Client: The target is a bacterial DNA-binding transcriptional regulator of the ArsR family.

Target sequence: MFASTRTYTGYVIPQHPERHQIRLENVLTALGNPLRLKIVRTLAAGGEQACGTILDGVSKSTLTRHWKVLRDSGIIWQRPYGRENLLSLRREDLDARFPGLLDALLTAADVEQTESSPDASERQVTPTSAEATA

Starting minibinder: PSKEELKAWQKFMDEVTSAFWDVLAKGTLTREQGTELYEYFDKFIDLDYETLTEEDIKLIKKLVSLIKKYQNQ

Backbone model:
């Protein structure tokens, strides 16, 4: 069994921590960055995806550095394939190590995203009738 | 460092990253060559321009040298 990878395709495969090596503080540190949170949210919604399709406007080296942090913390699998790197969540490992943590973090991130997305030009939200909407 | 220096560093990081993936994707490396290249690249991608040491500069030169060598094989 090749615990650090899903498929052998003849490509050089980076090292991943085993399930038992995944530490909570490393997971929390890795997710303490808005770009890395967005990567994780994207993978949670869509499953395994090529790194080039995950984020617009982020340089290749910056994106590589950030997913390396996620990989080294045990949050994602990285599977090189040609010119692509296919990324996926290690949900089964994370759920086994920290039951409920990933879903709670994703829920909190969704709430925060909703609050910061609409009309970012208004730094101060004036609660005229916004609180009254059903 | 100046804004211009940081932008130049970011551009350099992107160019090396692109070249690294292109070399690996060609499939012309032995497993040993690919493993060596990947080990240098993983250290490289973590480098911070503001804290580069002489040892870091040697690592960068070695990585670039390997990429150039493997581009031409």

Consultant: Every structure and outcome here is a computed prediction, with no experimental confirmation.

Client: The binder's M13, in helix 1, only grazes the target's S61. If you try M13L, what outcome for binding do you anticipate?

Consultant: Essentially no predicted change. Leucine grazes S61 too, so one nonpolar side chain seems to stand in for another. The starting design remains the incumbent, the best design so far and the basis for the next candidate.

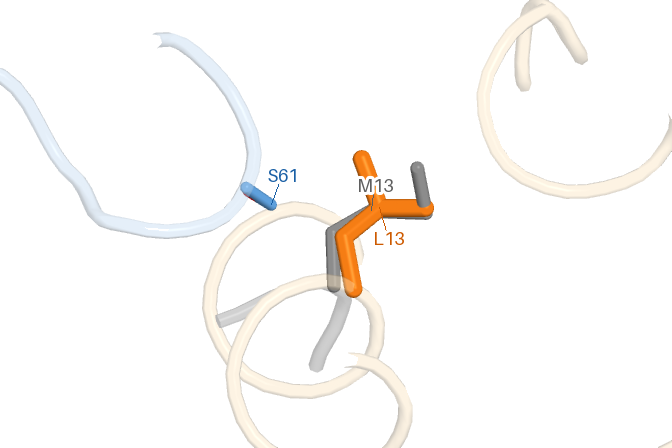
M13L beside the target's S61, with the old side chain gray, the new one orange and target residues blue. Dashes in these pictures mark polar contacts in a single prediction; a bond that most other predictions lack is treated as absent in the text.

Client: In binder helix 2, D46 lies against the target's K68 and forms a salt bridge with it. Judge D46K: does binding drop?

Consultant: Yes, predicted binding drops sharply, and no reliable bound arrangement emerges. Reversing the charge probably turns attraction to K68 into repulsion. D46 stays.

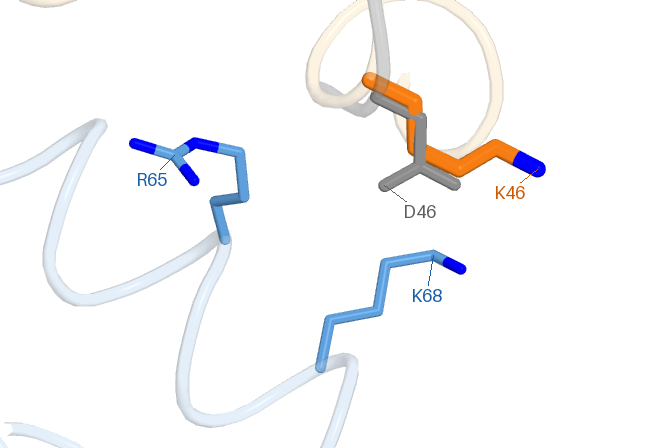
D46K with the target's R65 and K68.

Client: T17, in binder helix 1, rests against the target's K60 and S61. What happens to binding with T17V?

Consultant: It likely goes up. Valine sits against S61 and gains no new partner. It keeps threonine's branched shape with a methyl in place of the hydroxyl, which may make it easier to bury. This candidate becomes the incumbent.

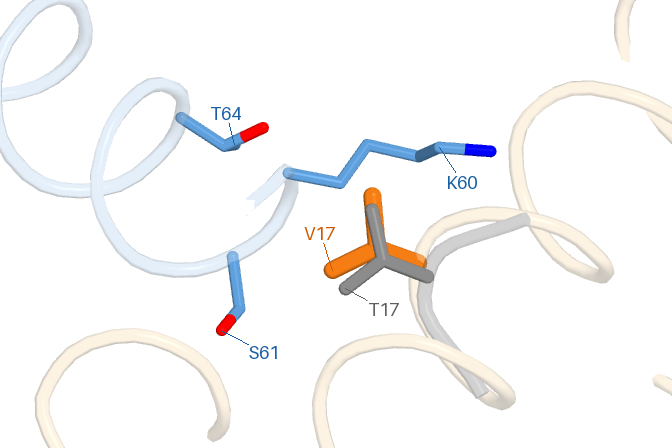
T17V with the target's K60, S61 and T64.

Client: The binder's D46 still pairs with the target's K68. What do you anticipate from D46N?

Consultant: A predicted decline. Asparagine only brushes the target's R65 and K68. It is about the size of aspartate but neutral, which suggests that the negative charge is what counts. D46 is kept.

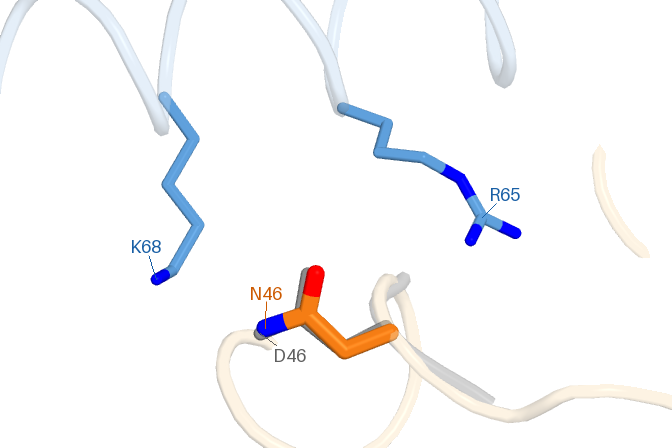
D46N with the target's R65 and K68.

Client: D42, in binder helix 2, leans on the target's K68 and forms a salt bridge with R71, close to the like-charged D72. Judge D42Q: does binding drop?

Consultant: Yes, it is predicted to drop. Glutamine keeps the K68 contact but loses the bridge. The binder shifts, its D14 gaining a hydrogen bond to the target's K60 backbone and its R31 meeting the target's Y11. Pairing with R71 apparently outweighs both those gains and any relief near D72, so D42 stays.

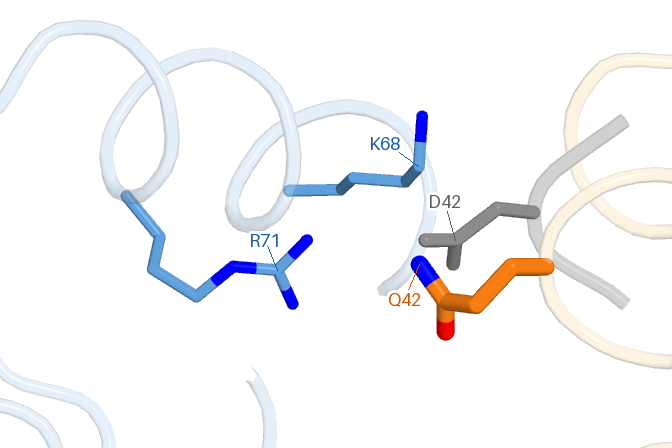
D42Q with the target's K68 and R71.

Client: I45, in binder helix 2, nestles among S61, T64, R65 and K68 on a target helix. What happens with I45Y?

Consultant: Binding likely falls a long way. The binder cannot be placed with confidence, leaving no new contacts to interpret. A tyrosine ring may simply be too bulky for this spot. I45 is retained.

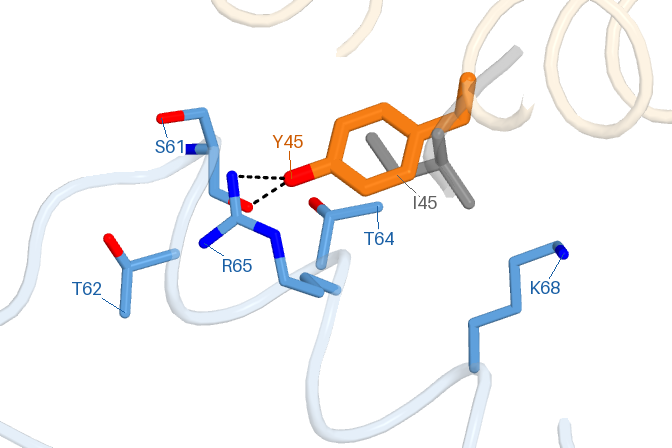
I45Y with the target's S61, T62, T64, R65 and K68.

Client: Back at the binder's M13, with its faint touch on the target's S61, what do you expect from M13K?

Consultant: A decline in modelled binding. Lysine makes fuller contact with S61 but brings a positive charge near the target's R65, and that repulsion may contribute to the loss. M13 stays.

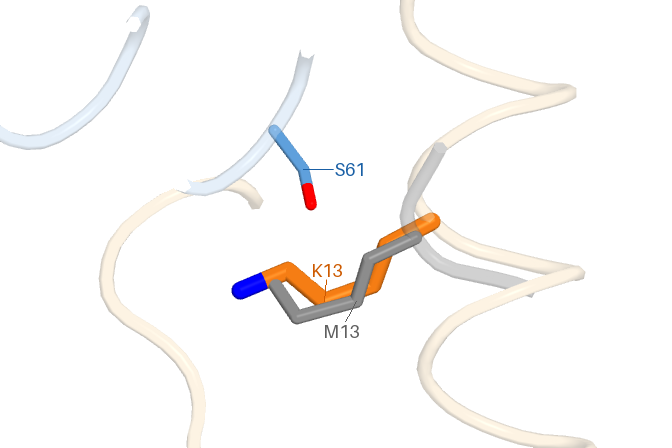
M13K with the target's S61.

Client: A25, in binder helix 1, sits against the target's loop residues G82 and R83. Does binding drop with A25Q?

Consultant: Yes, the prediction is a drop. Glutamine holds on to R83 but loses G82. The loop probably comes close enough to favor a small side chain, and the incumbent keeps alanine.

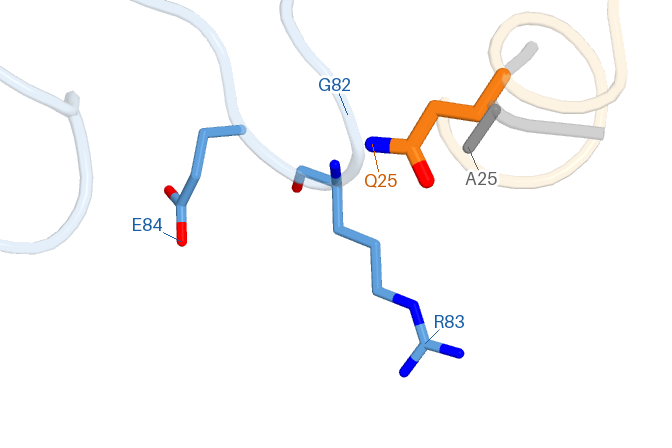
A25Q with the target's G82, R83 and E84.

Client: What happens if that same alanine, against the target's G82 and R83, takes the substitution A25E?

Consultant: Predicted binding goes down steeply. Glutamate touches R83 and forms a salt bridge with it, yet the G82 contact disappears and the binder moves. An added charge pair seemingly cannot make up for a poorer fit. The candidate is set aside.

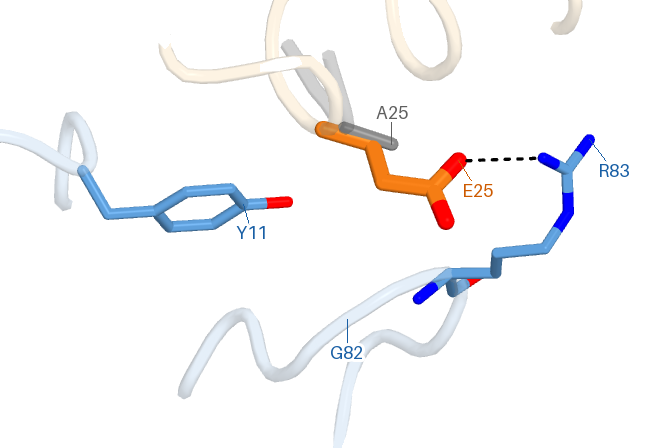
A25E with the target's Y11, G82 and R83.

Client: If you try M13T, where the binder's methionine skims the target's S61, what do you anticipate?

Consultant: A predicted decline. Threonine settles against S61, so the contacts do not explain it. Its polarity or its weaker tendency to form helices could be the cost. The incumbent stands.

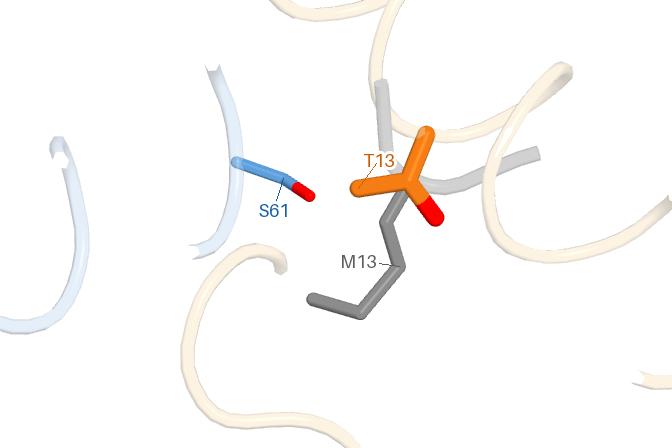
M13T with the target's S61.

Client: R31, in binder helix 2, has no consistent contact with the target. Judge R31E: does binding drop?

Consultant: No, it is expected to hold steady. Glutamate just reaches the target's T5, and the position seems too peripheral for its charge to matter much. The substitution is not carried forward.

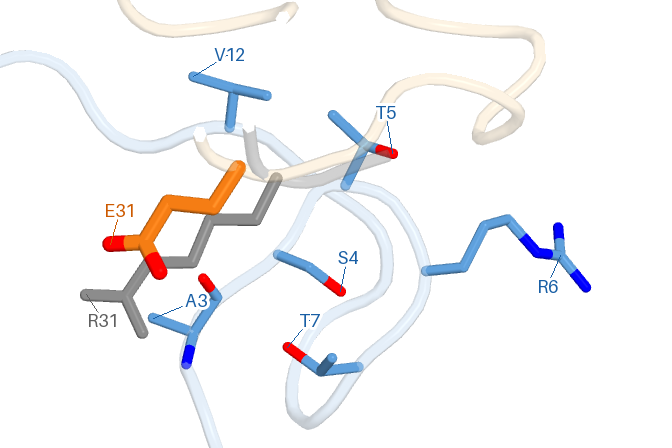
R31E with the target's A3, S4, T5, R6, T7 and V12.

Client: Y38, in binder helix 2, lies on the target's loop residues V12 and P14. What happens with Y38F?

Consultant: Binding likely goes down. Phenylalanine keeps both contacts, and the binder's I45 backbone gains a hydrogen bond to the target's R65, so the cause is unclear. Tyrosine hydrogen-bonds to the target's Q78 in the starting design, hinting that a polar group on the ring helps, though that bond is not evident in the incumbent. Y38 stays.

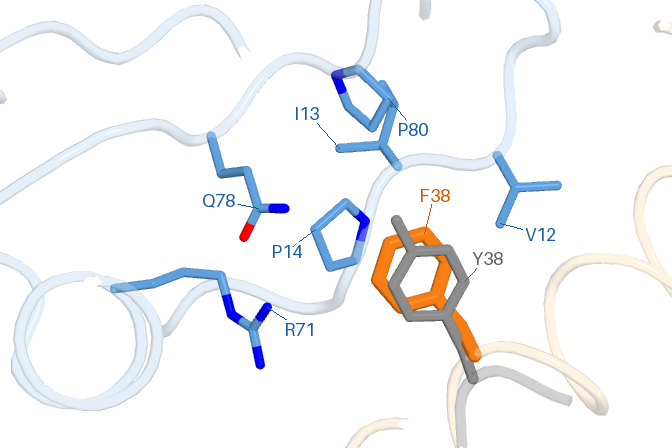
Y38F with the target's V12, I13, P14, R71, Q78 and P80.

Client: And what do you anticipate from Y38V, replacing the same ring on the target's V12 and P14?

Consultant: A large predicted decline. Valine loses both contacts and merely brushes the target's Y11. The binder shifts, and its D42 no longer rests on the target's K68. Valine is probably too short to reach across to that patch, and tyrosine is kept.

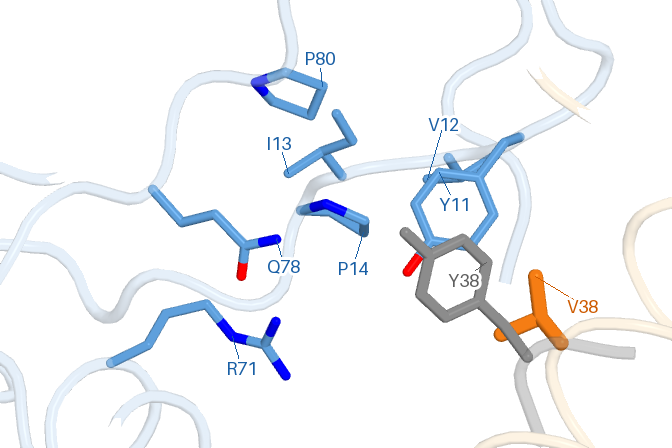
Y38V with the target's Y11, V12, I13, P14, R71, Q78 and P80.

Client: D22, in binder helix 1, forms a salt bridge with the target's R83. Does binding drop with D22W?

Consultant: Yes, computed binding drops. Tryptophan finds no lasting partner on the target, so the substitution appears to give up a charge pair for nothing. D22 remains.

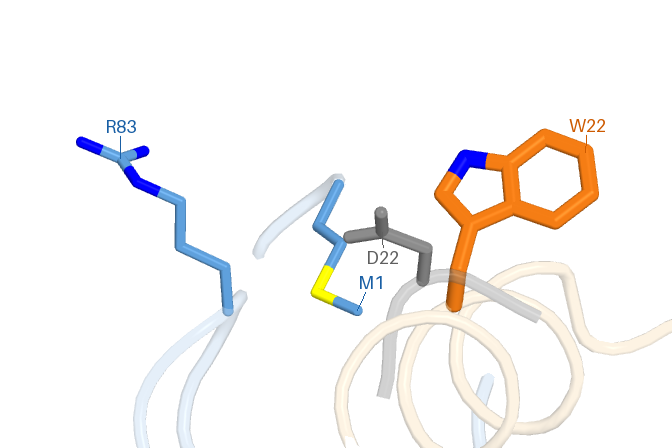
D22W with the target's M1 and R83.

Client: W21, in binder helix 1, presses against the target's W67 and N85. What happens with W21E?

Consultant: Binding likely goes up. Glutamate forms a salt bridge with the target's K60 and a hydrogen bond with N85, while the binder's S18 loses its hydrogen bond to K60. These polar partners seem better served by a carboxylate than by a large ring. This candidate, carrying T17V and W21E, becomes the incumbent.

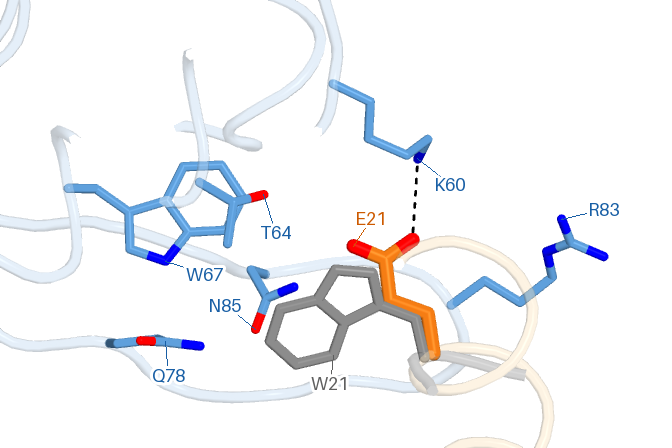
W21E with the target's K60, T64, W67, Q78, R83 and N85.

Client: The binder's Y38 now covers the target's V12, I13 and P14. If you try Y38W, what do you expect?

Consultant: Essentially no change in predicted binding. Tryptophan keeps those contacts and adds the target's P80, while the binder's D46 settles against the target's K68. Another large ring bearing a polar group seems acceptable, but the added contact brings no clear benefit. Y38 stays.

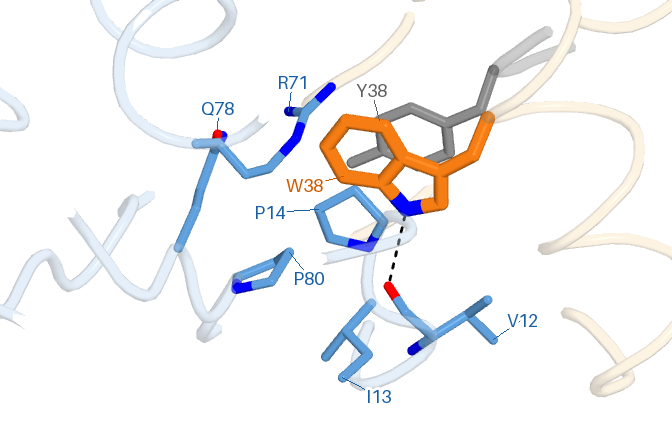
Y38W with the target's V12, I13, P14, R71, Q78 and P80.

Client: The binder's I45 still sits among the target's S61, T64, R65 and K68. Judge I45N: does binding drop?

Consultant: Yes, it is predicted to drop heavily, with no trustworthy placement of the binder. Small, polar asparagine probably cannot replace isoleucine's fit against the carbon-rich parts of those side chains. Taken with I45Y, this suggests that both shape and nonpolar character matter. I45 is kept.

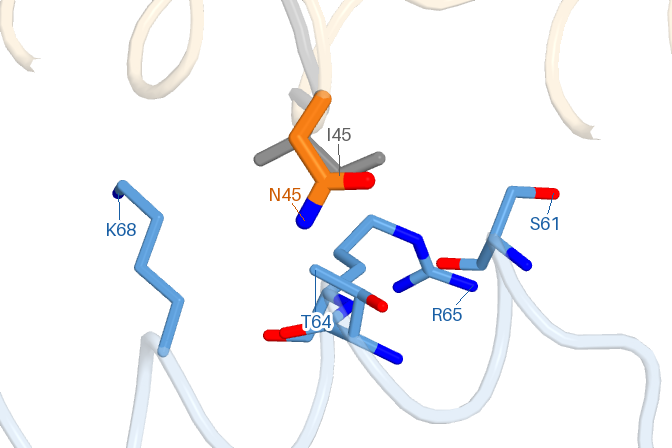
I45N laid onto the incumbent's pose, with the target's S61, T64, R65 and K68.

Client: The binder's M13 still makes only glancing contact with the target's S61. What happens with M13H?

Consultant: Binding likely goes far down. Histidine lies against S61 and hydrogen-bonds to it, while the binder's Y38 loses touch with the target's I13. That hardly accounts for so large a loss, though the substitutions here collectively suggest a preference for nonpolar side chains. M13 stays.

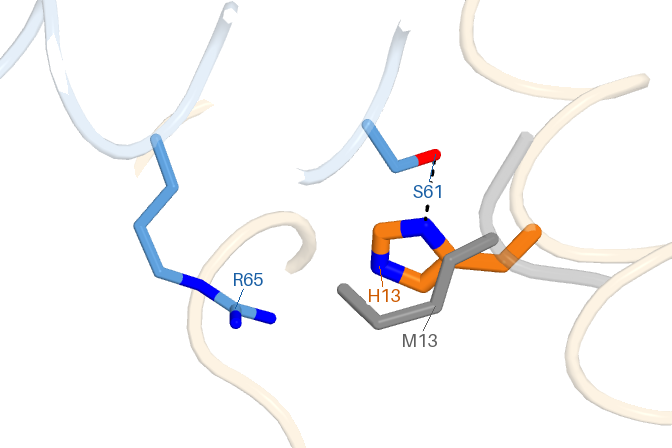
M13H with the target's S61 and R65.

Client: E15, in binder helix 1, has no stable partner on the target. What do you anticipate from E15A?

Consultant: Essentially no predicted change. Alanine has no partner either, so the position probably contributes little. The binder's Q10 loses its hydrogen bond to the target's S61 without evident cost. The incumbent stands.

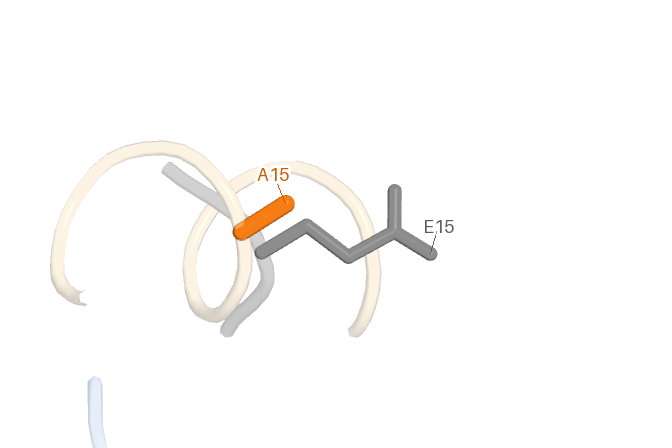
E15A, with no target residue near enough to be drawn.

Client: Which design comes out best overall?

Consultant: The incumbent with T17V and W21E. It is predicted to bind far better than the starting design, and its interface is modelled with confidence.

Final sequence: PSKEELKAWQKFMDEVVSAFEDVLAKGTLTREQGTELYEYFDKFIDLDYETLTEEDIKLIKKLVSLIKKYQNQ

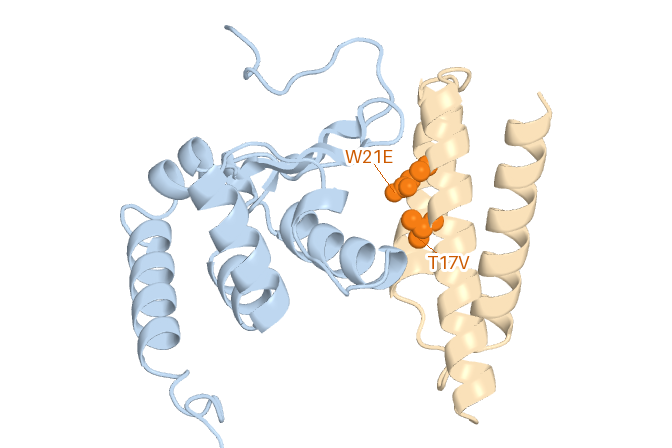
The whole final complex, with the target pale blue, the binder pale orange and the T17V and W21E side chains as orange spheres.

Client: So what does this target want from a binder?

Consultant: The predictions favor acidic side chains facing the target's basic ones: binder E21 with target K60, D22 with R83, D42 with R71 and D46 with K68. Introducing the first improves predicted binding, and every substitution tried at the others weakens it.

They also favor closely fitted packing. That means valine at binder position 17 against the target's K60 and S61, isoleucine at 45 along the same target helix, and a small alanine at 25 against the G82 and R83 loop. Binder position 38 does best with tyrosine or tryptophan over the target's V12, I13 and P14, and position 13 with methionine or leucine. The binder's Q10 and D14 hydrogen-bond to the target's S61, and its F41 rests on the target's T64, but no substitution tests them directly. Binder positions 15 and 31 look tolerant.

In the binder, the predictions argue against a positive charge at 46, a bulky ring or polar side chain at 45, longer side chains at 25, polar ones at 13, and valine or even phenylalanine at 38. As A25E and M13H illustrate, a new salt bridge or hydrogen bond can come with much weaker predicted binding, so the side chain also has to suit its surroundings.